# Nanobody substitutions against an N-acetyltransferase domain protein

The target is an N-acetyltransferase domain-containing protein. The site spans its N-terminal strand and neighboring helices.

Target sequence: MTELTFRDALPADIPTMLMLSHAGDPRGSDTPPLDPASLEDPRYRAAFDAITADPNHRLIVAERSGEVVGTLQISILPGLPRFGMSRGLLENVHIRADQRGNGLGSAMVLWAIERCREAGCGIVQLTSNKVRLDAHRFYRKLGFEPSHEGFKLML

Starting nanobody: QVQLQESGGGLVQPGGSLRLSCAASGLTSSIFAMGWFRQAPGKEREFVAMISRRSGYTDYADSVKGRFTISRDNGKNTVYLQMDSLKPEDTAVYYCAAEVVVRNSPYTYRVEDSWGQGTQVTVSS

In silico complex, binder last:
């Protein structure tokens, strides 16, 4: 039995969220080591401020026993089609490695889905790296369908 | 609390079939997935099959694909494992499992797994 508590991220959470993102990098063991000094780059605080200043975006941390063990970003996307239906977008979903496989990821995503429903969204969407088959099974279990292709163009 | 009760195990000859059932009771609205695991003597418990309660999505271990089918009743509180073309290697205690997420408040969720007592399946000449 494990209890998970959710809250909006604070600036002090930035290093932890970045470390969680780094540990979840799809390159796995080929991921360059994290430079601790890079966590202090002022561009991260600027991005944090920009996200939190917009009511359509939320940075979330999940805590277990007072420790941050997970993070994600929730975005509410207004849309014109389907009588103006809003869409929820989940990004940067990460659970600390020693906490995976015990249902915390499911709880976090289920919590995020409910927040999108409360905001009036008609759908919730995300993209997942094609090489992460474990992530694809995870999202299918939670009710997501891989109905579309994701395209990326590096600029 | 969620309680799980398995049934349908037994002795069967190679090539035969069995159907396992698992009935959930208690706080069943908090179940979001149910499935089956098995444990042969001297081996670790291994995943067999699962079905998502909300979407009906199913997944299977490679060793049982094409031979086993997981399904559920319309009430979604009972899951079934239809086991066809059984082999001696399928001999194990089969456990029903449920993933449970309880929404205690808008800010706090509780997570747990529930397990049944197990039912023996023996495939032997």

All structures and binding effects are computed from models, not measured. Numbering is sequential along each chain, and residues are the nanobody's unless marked as the target's. The baseline is the best design so far.

## Tyr107 to Asp, Tyr109 to Leu

Is this CDR3 variant predicted to bind better, worse or the same as the starting design?

Result: Far worse. Both positions keep their backbone hydrogen bonds to the target's strand, but Leu109 misses target Leu110, and Arg103 loses its salt bridge to target Glu114. These changes hardly explain so large a drop.

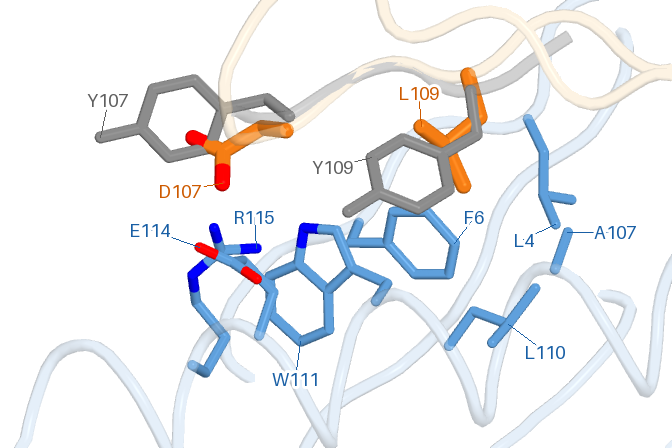
Asp107 and Leu109 near target Phe6 and Trp111, with old side chains gray, new ones orange and target residues blue. Throughout, dashed lines are the polar contacts of just the one model drawn; a bond that most other predictions lack is treated as absent in the text.

## Tyr57 to Gln, Asp59 to Gln

Do these CDR2 substitutions increase, decrease or preserve predicted binding?

Result: A large decrease, with no reliable pose. Tyr57 lies against target Arg140 and Lys141 in the baseline, while Asp59 pairs with target Arg137. Removing both ring and charge probably suits this basic patch poorly.

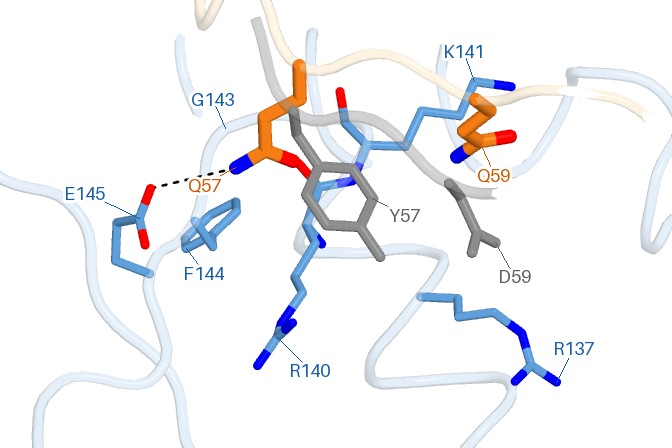
Gln57 and Gln59 with target Arg137, Arg140 and Lys141.

## Tyr107 to Ile, Val111 to Asp

Do these CDR3 substitutions make a better, worse or equivalent predicted binder?

Result: A much worse binder, which cannot be placed confidently. The original residues pair through their backbones with target Phe6 and Thr2. Val111 also rests on target Gly103, where burying a charge may be costly.

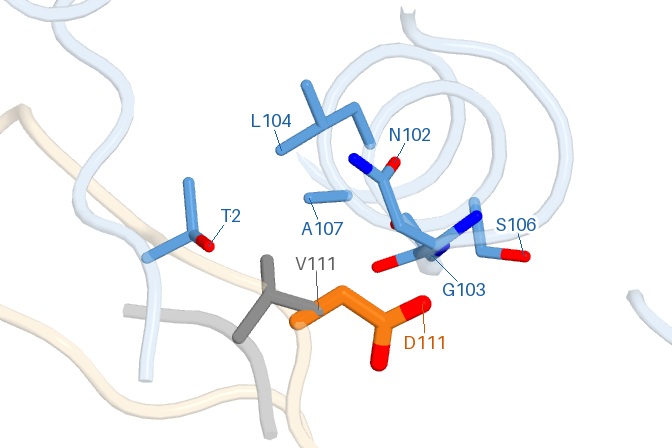
Val111 to Asp, overlaid on the baseline pose near target Thr2 and Gly103.

## Pro106 to Arg, Tyr107 to Asp

Is this CDR3 variant expected to bind better, worse or the same?

Result: Better. Arg106 keeps proline's backbone bonds to target Trp111 and Arg115, packs against the latter and forms a salt bridge with target Glu118. Asp107 adds a hydrogen bond to target Trp111. These gains seem to outweigh repulsion from target Arg58 and Arg115, and both substitutions join the baseline.

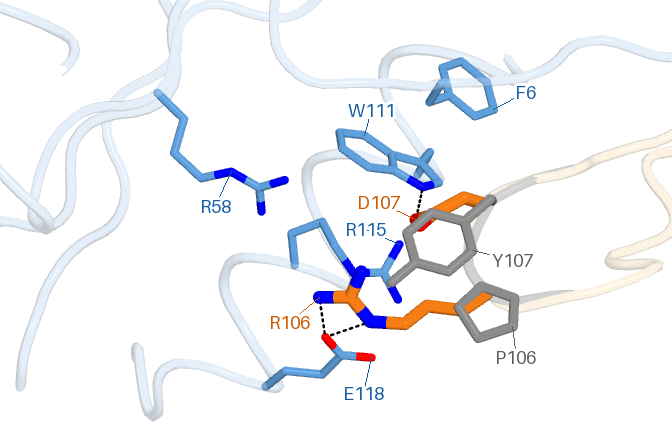
Arg106 and Asp107 with target Trp111, Arg115 and Glu118.

## Tyr57 to Phe, Glu99 to Arg

Does modelled binding rise, fall or hold steady?

Result: It falls sharply, leaving no dependable pose. Phe57 retains a ring in CDR2, but CDR3's Glu99 normally bonds to target Ser106 and Lys141. Arginine there would face a like charge, the likelier problem.

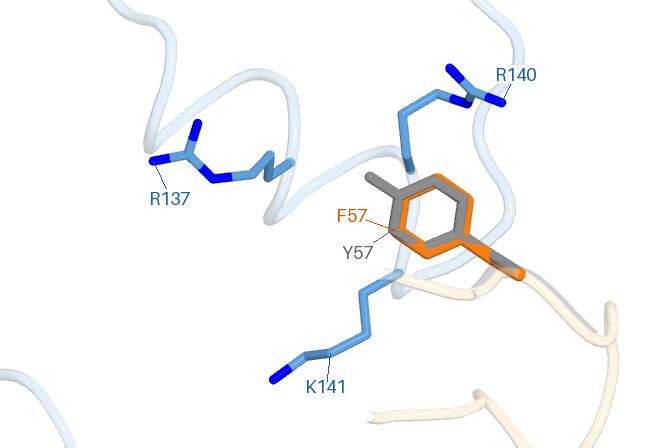
Tyr57 to Phe, overlaid on the baseline pose beside target Arg140 and Lys141.

## Tyr109 to Pro, Asp113 to Tyr

Is this CDR3 variant a better, worse or equivalent binder in the model?

Result: Far worse, and its placement is uncertain. Tyr109 bonds to target Leu4's backbone and packs against target Phe6, Ala107, Leu110 and Trp111. Proline lacks both the aromatic ring and a backbone NH, so probably disrupts this arrangement. Asp113 has no stable contact to lose.

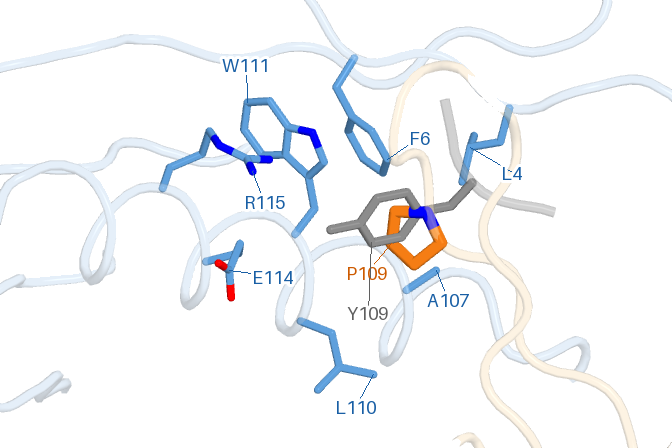
Tyr109 to Pro near target Leu4, Phe6 and Trp111.

## Arg54 to Val, Glu99 to Asn

Is predicted binding better, worse or the same?

Result: Much worse, with no trustworthy pose. CDR2's Arg54 bonds to target Leu142's backbone but sits near the like-charged target Arg117. Asn99 cannot form glutamate's salt bridge with target Lys141, a plausible but unisolated cause.

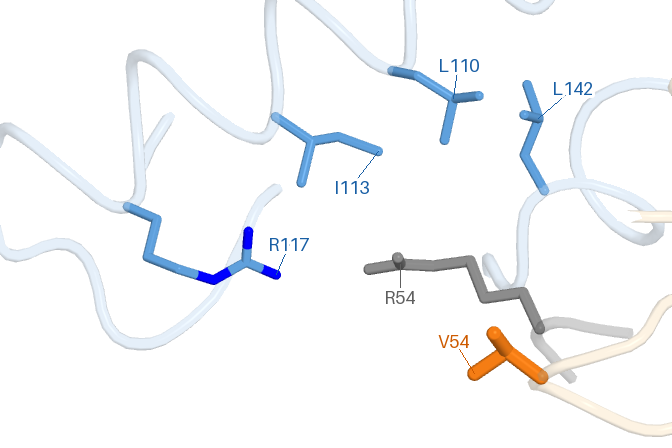
Arg54 to Val, overlaid on the baseline pose near target Arg117 and Leu142.

## Arg106 to Glu, Glu112 to Asp

Do these CDR3 substitutions increase, decrease or preserve computed binding?

Result: They decrease it. Glu106 pairs with target Arg115 but may be repelled by target Glu118. Asp107 loses its bond to target Trp111, and Arg103 switches from target Glu114 to Glu118. Asp112 still touches target Met1.

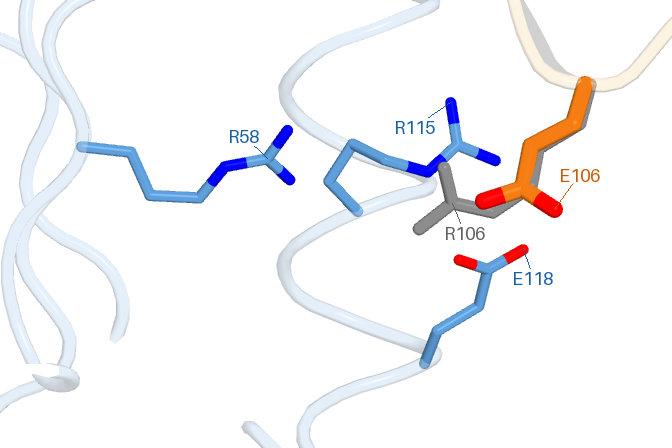
Arg106 to Glu among target Arg58, Arg115 and Glu118.

## Tyr109 to Arg, Val111 to Tyr

Does this CDR3 pair give a better, worse or equivalent predicted binder?

Result: A far worse binder, without a settled pose. Arginine would bring charge into tyrosine's hydrophobic seat, while Tyr111 may be too bulky for valine's place against target Gly103.

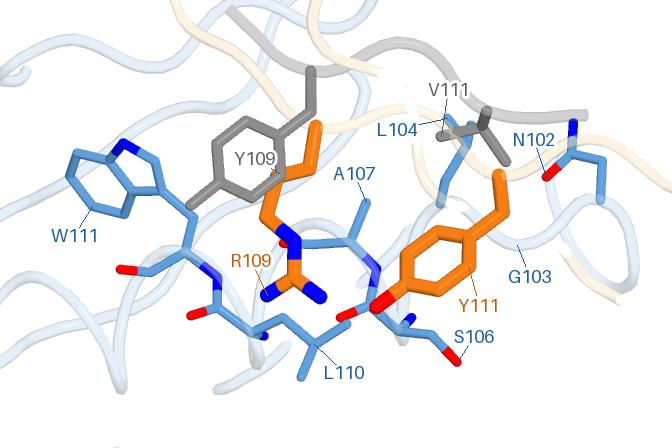
Arg109 and Tyr111, overlaid on the baseline pose near target Gly103, Leu110 and Trp111.

## Asn104 to Leu, Tyr109 to Leu

Should this CDR3 variant bind better, worse or the same, according to the model?

Result: About the same, so the baseline stays. Leu104 replaces a hydrogen bond to target Glu3 with packing. Leu109 misses target Leu110 but retains tyrosine's other contacts, suggesting that a nonaromatic hydrophobe can serve here.

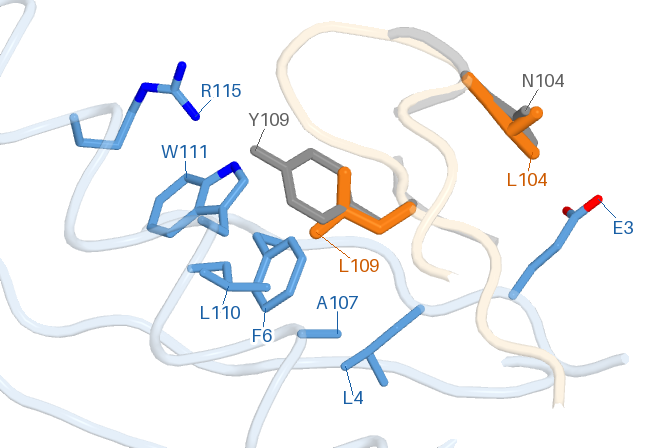
Leu104 and Leu109 with target Glu3, Phe6 and Trp111.

## Arg54 to Ile, Tyr109 to Trp

Is predicted binding increased, decreased or unchanged?

Result: Increased. Ile54 trades a hydrogen bond for packing on target Leu142 and removes the positive charge near target Arg117. The larger Trp109 reaches target Glu114, though it leaves target Ala107. Nearby, Ser55 gains a bond to target Arg140's backbone. Either substitution may be responsible, and both carry forward.

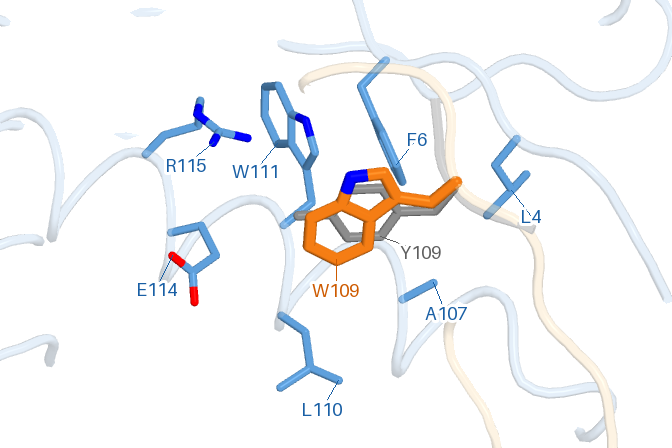
Tyr109 to Trp among target Phe6, Leu110, Trp111 and Glu114.

## Ile54 to Val, Arg106 to Gln

Is the modelled binder better, worse or equivalent?

Result: Worse. The shorter Val54 touches target Gly143 instead of Leu142. Gln106 keeps the backbone bonds but gives up the salt bridge to target Glu118 and packing on target Arg115. Their separate effects are unclear.

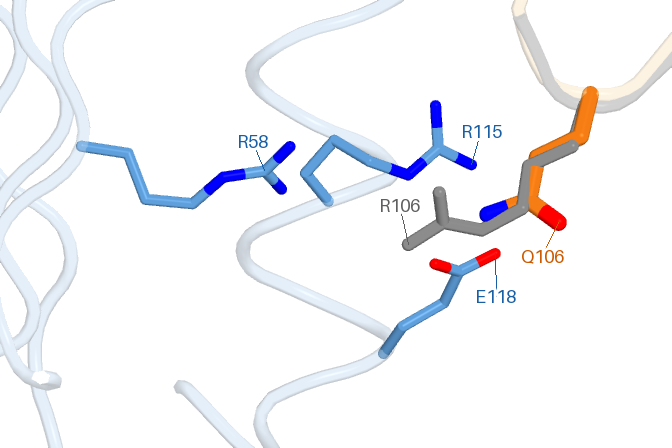
Arg106 to Gln near target Arg115 and Glu118.

## Met50 to Asn, Tyr57 to Phe

Is this CDR2 variant predicted to bind better, worse or the same?

Result: Much the same, and it is not kept. Asn50 only grazes target Lys141, which methionine packs against. Phe57 spreads from target Arg140 to Arg137 and Lys141, so tyrosine's hydroxyl appears dispensable.

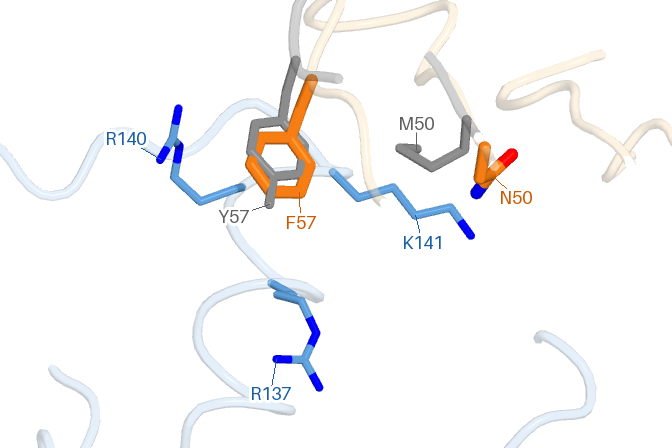
Asn50 and Phe57 with target Arg137, Arg140 and Lys141.

## Ile54 to Ser, Arg106 to Tyr

Does expected binding increase, decrease or stay unchanged?

Result: It is essentially unchanged, so the baseline stands. Ser54 largely loses contact with target Leu142. Tyr106 replaces the salt bridge with hydrogen bonds and packing on target Arg115 and Glu118, perhaps compensating. Asp59 and Arg103 lose their salt bridges, while Arg110 gains one with target Glu3.

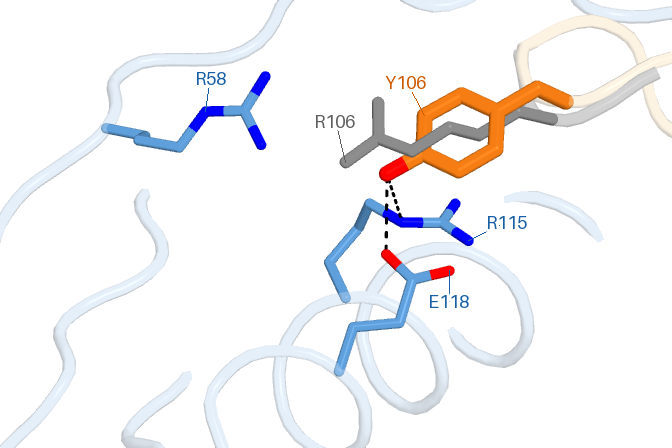
Arg106 to Tyr beside target Arg115 and Glu118.

## Ser52 to Thr, Ser55 to Tyr

Do these CDR2 substitutions make a better, worse or equivalent predicted binder?

Result: A worse binder. The serines' hydrogen bonds to the backbone of target Lys141 and Arg140 both disappear. Thr52 still touches target Lys141 and Tyr55 packs on target Leu142 and Gly143, apparently without making up the loss.

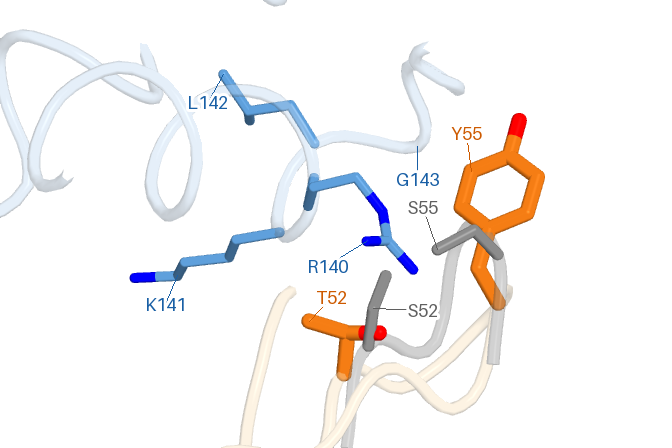
Thr52 and Tyr55 along target Arg140 to Gly143.

## Phe32 to Val, Asn104 to Arg

Is computed binding better, worse or the same?

Result: Better. Arg104 turns a faint contact with target Glu3 into a salt bridge. In CDR1, Val32 largely surrenders the ring's packing on target Ser106, Leu110 and Leu142. That may make room for neighbors: Ile54 reaches target Leu110, and Glu99 bonds to target Ser106. Both substitutions enter the baseline.

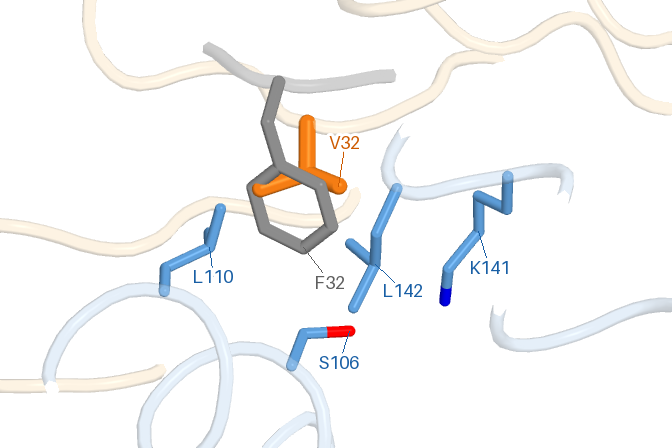
Phe32 to Val near target Ser106, Leu110 and Leu142.

## Arg106 to Asn, Trp109 to Tyr

Do these CDR3 substitutions raise, lower or preserve predicted binding?

Result: They roughly preserve it and are not adopted. Asn106 keeps only the backbone bonds, but Arg103 picks up the salt bridge with target Glu118, possibly covering the loss. Tyr109 retains tryptophan's contacts except with target Glu114.

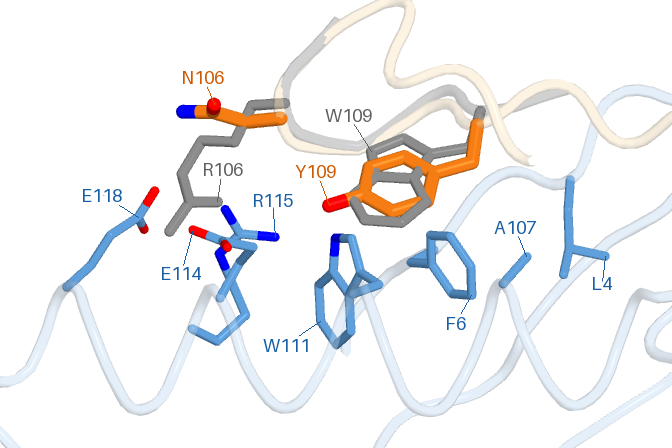
Asn106 and Tyr109 with target Trp111, Glu114 and Glu118.

## Ser52 to Thr, Thr108 to Ala

Is this variant a better, worse or equivalent binder in the model?

Result: A far worse binder. Thr52 again lacks the bond to target Lys141's backbone, and neighboring Ile54 and Ser55 lose contacts, suggesting that its extra methyl unsettles CDR2. In CDR3, Ala108 loses threonine's packing on target Glu3.

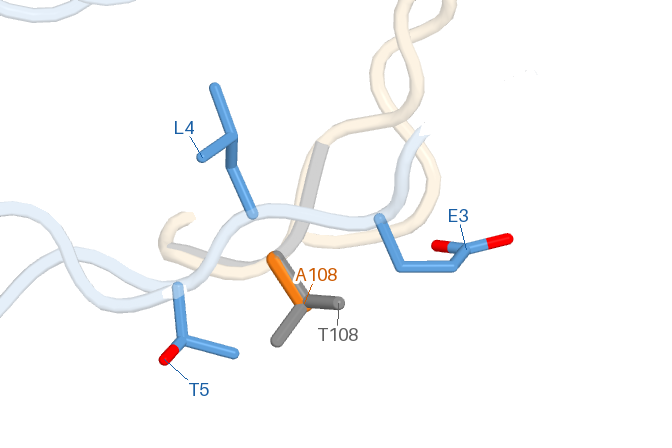
Thr108 to Ala beside target Glu3, Leu4 and Thr5.

## What the predictions favor

The best design carries Val32, Ile54, Arg104, Arg106, Asp107 and Trp109. It has a confidently modelled interface and is predicted to bind far better than the start.

Final nanobody: QVQLQESGGGLVQPGGSLRLSCAASGLTSSIVAMGWFRQAPGKEREFVAMISRISGYTDYADSVKGRFTISRDNGKNTVYLQMDSLKPEDTAVYYCAAEVVVRRSRDTWRVEDSWGQGTQVTVSS

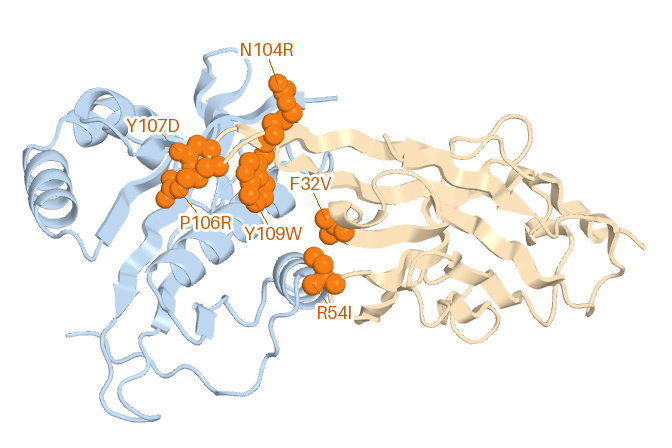
The final complex, with the target pale blue, the nanobody pale orange and substituted side chains as orange spheres.

Every variant pairs two substitutions, so individual preferences are inferences. The predictions favor a CDR3 that runs along the target's strand, with positions 107, 109 and 111 bonding to the backbone of target Phe6, Leu4 and Thr2. Position 109 suits a large hydrophobe, tryptophan or tyrosine, with leucine tolerated in one setting. Position 111 suits compact valine.

Around this core, the best design pairs Arg104 with target Glu3 and Arg106 with target Glu118, although tyrosine or asparagine can stand in at 106. Against the target's basic patch, the models favor Glu99, a ring at 57 and small, hydrogen-bonding serines at 52 and 55, with nonpolar Ile54 alongside.

The changes to avoid, judging by these predictions, are proline or arginine at 109, charge or bulk at 111, glutamate at 106, threonine at 52, and loss of the negative charge at 99.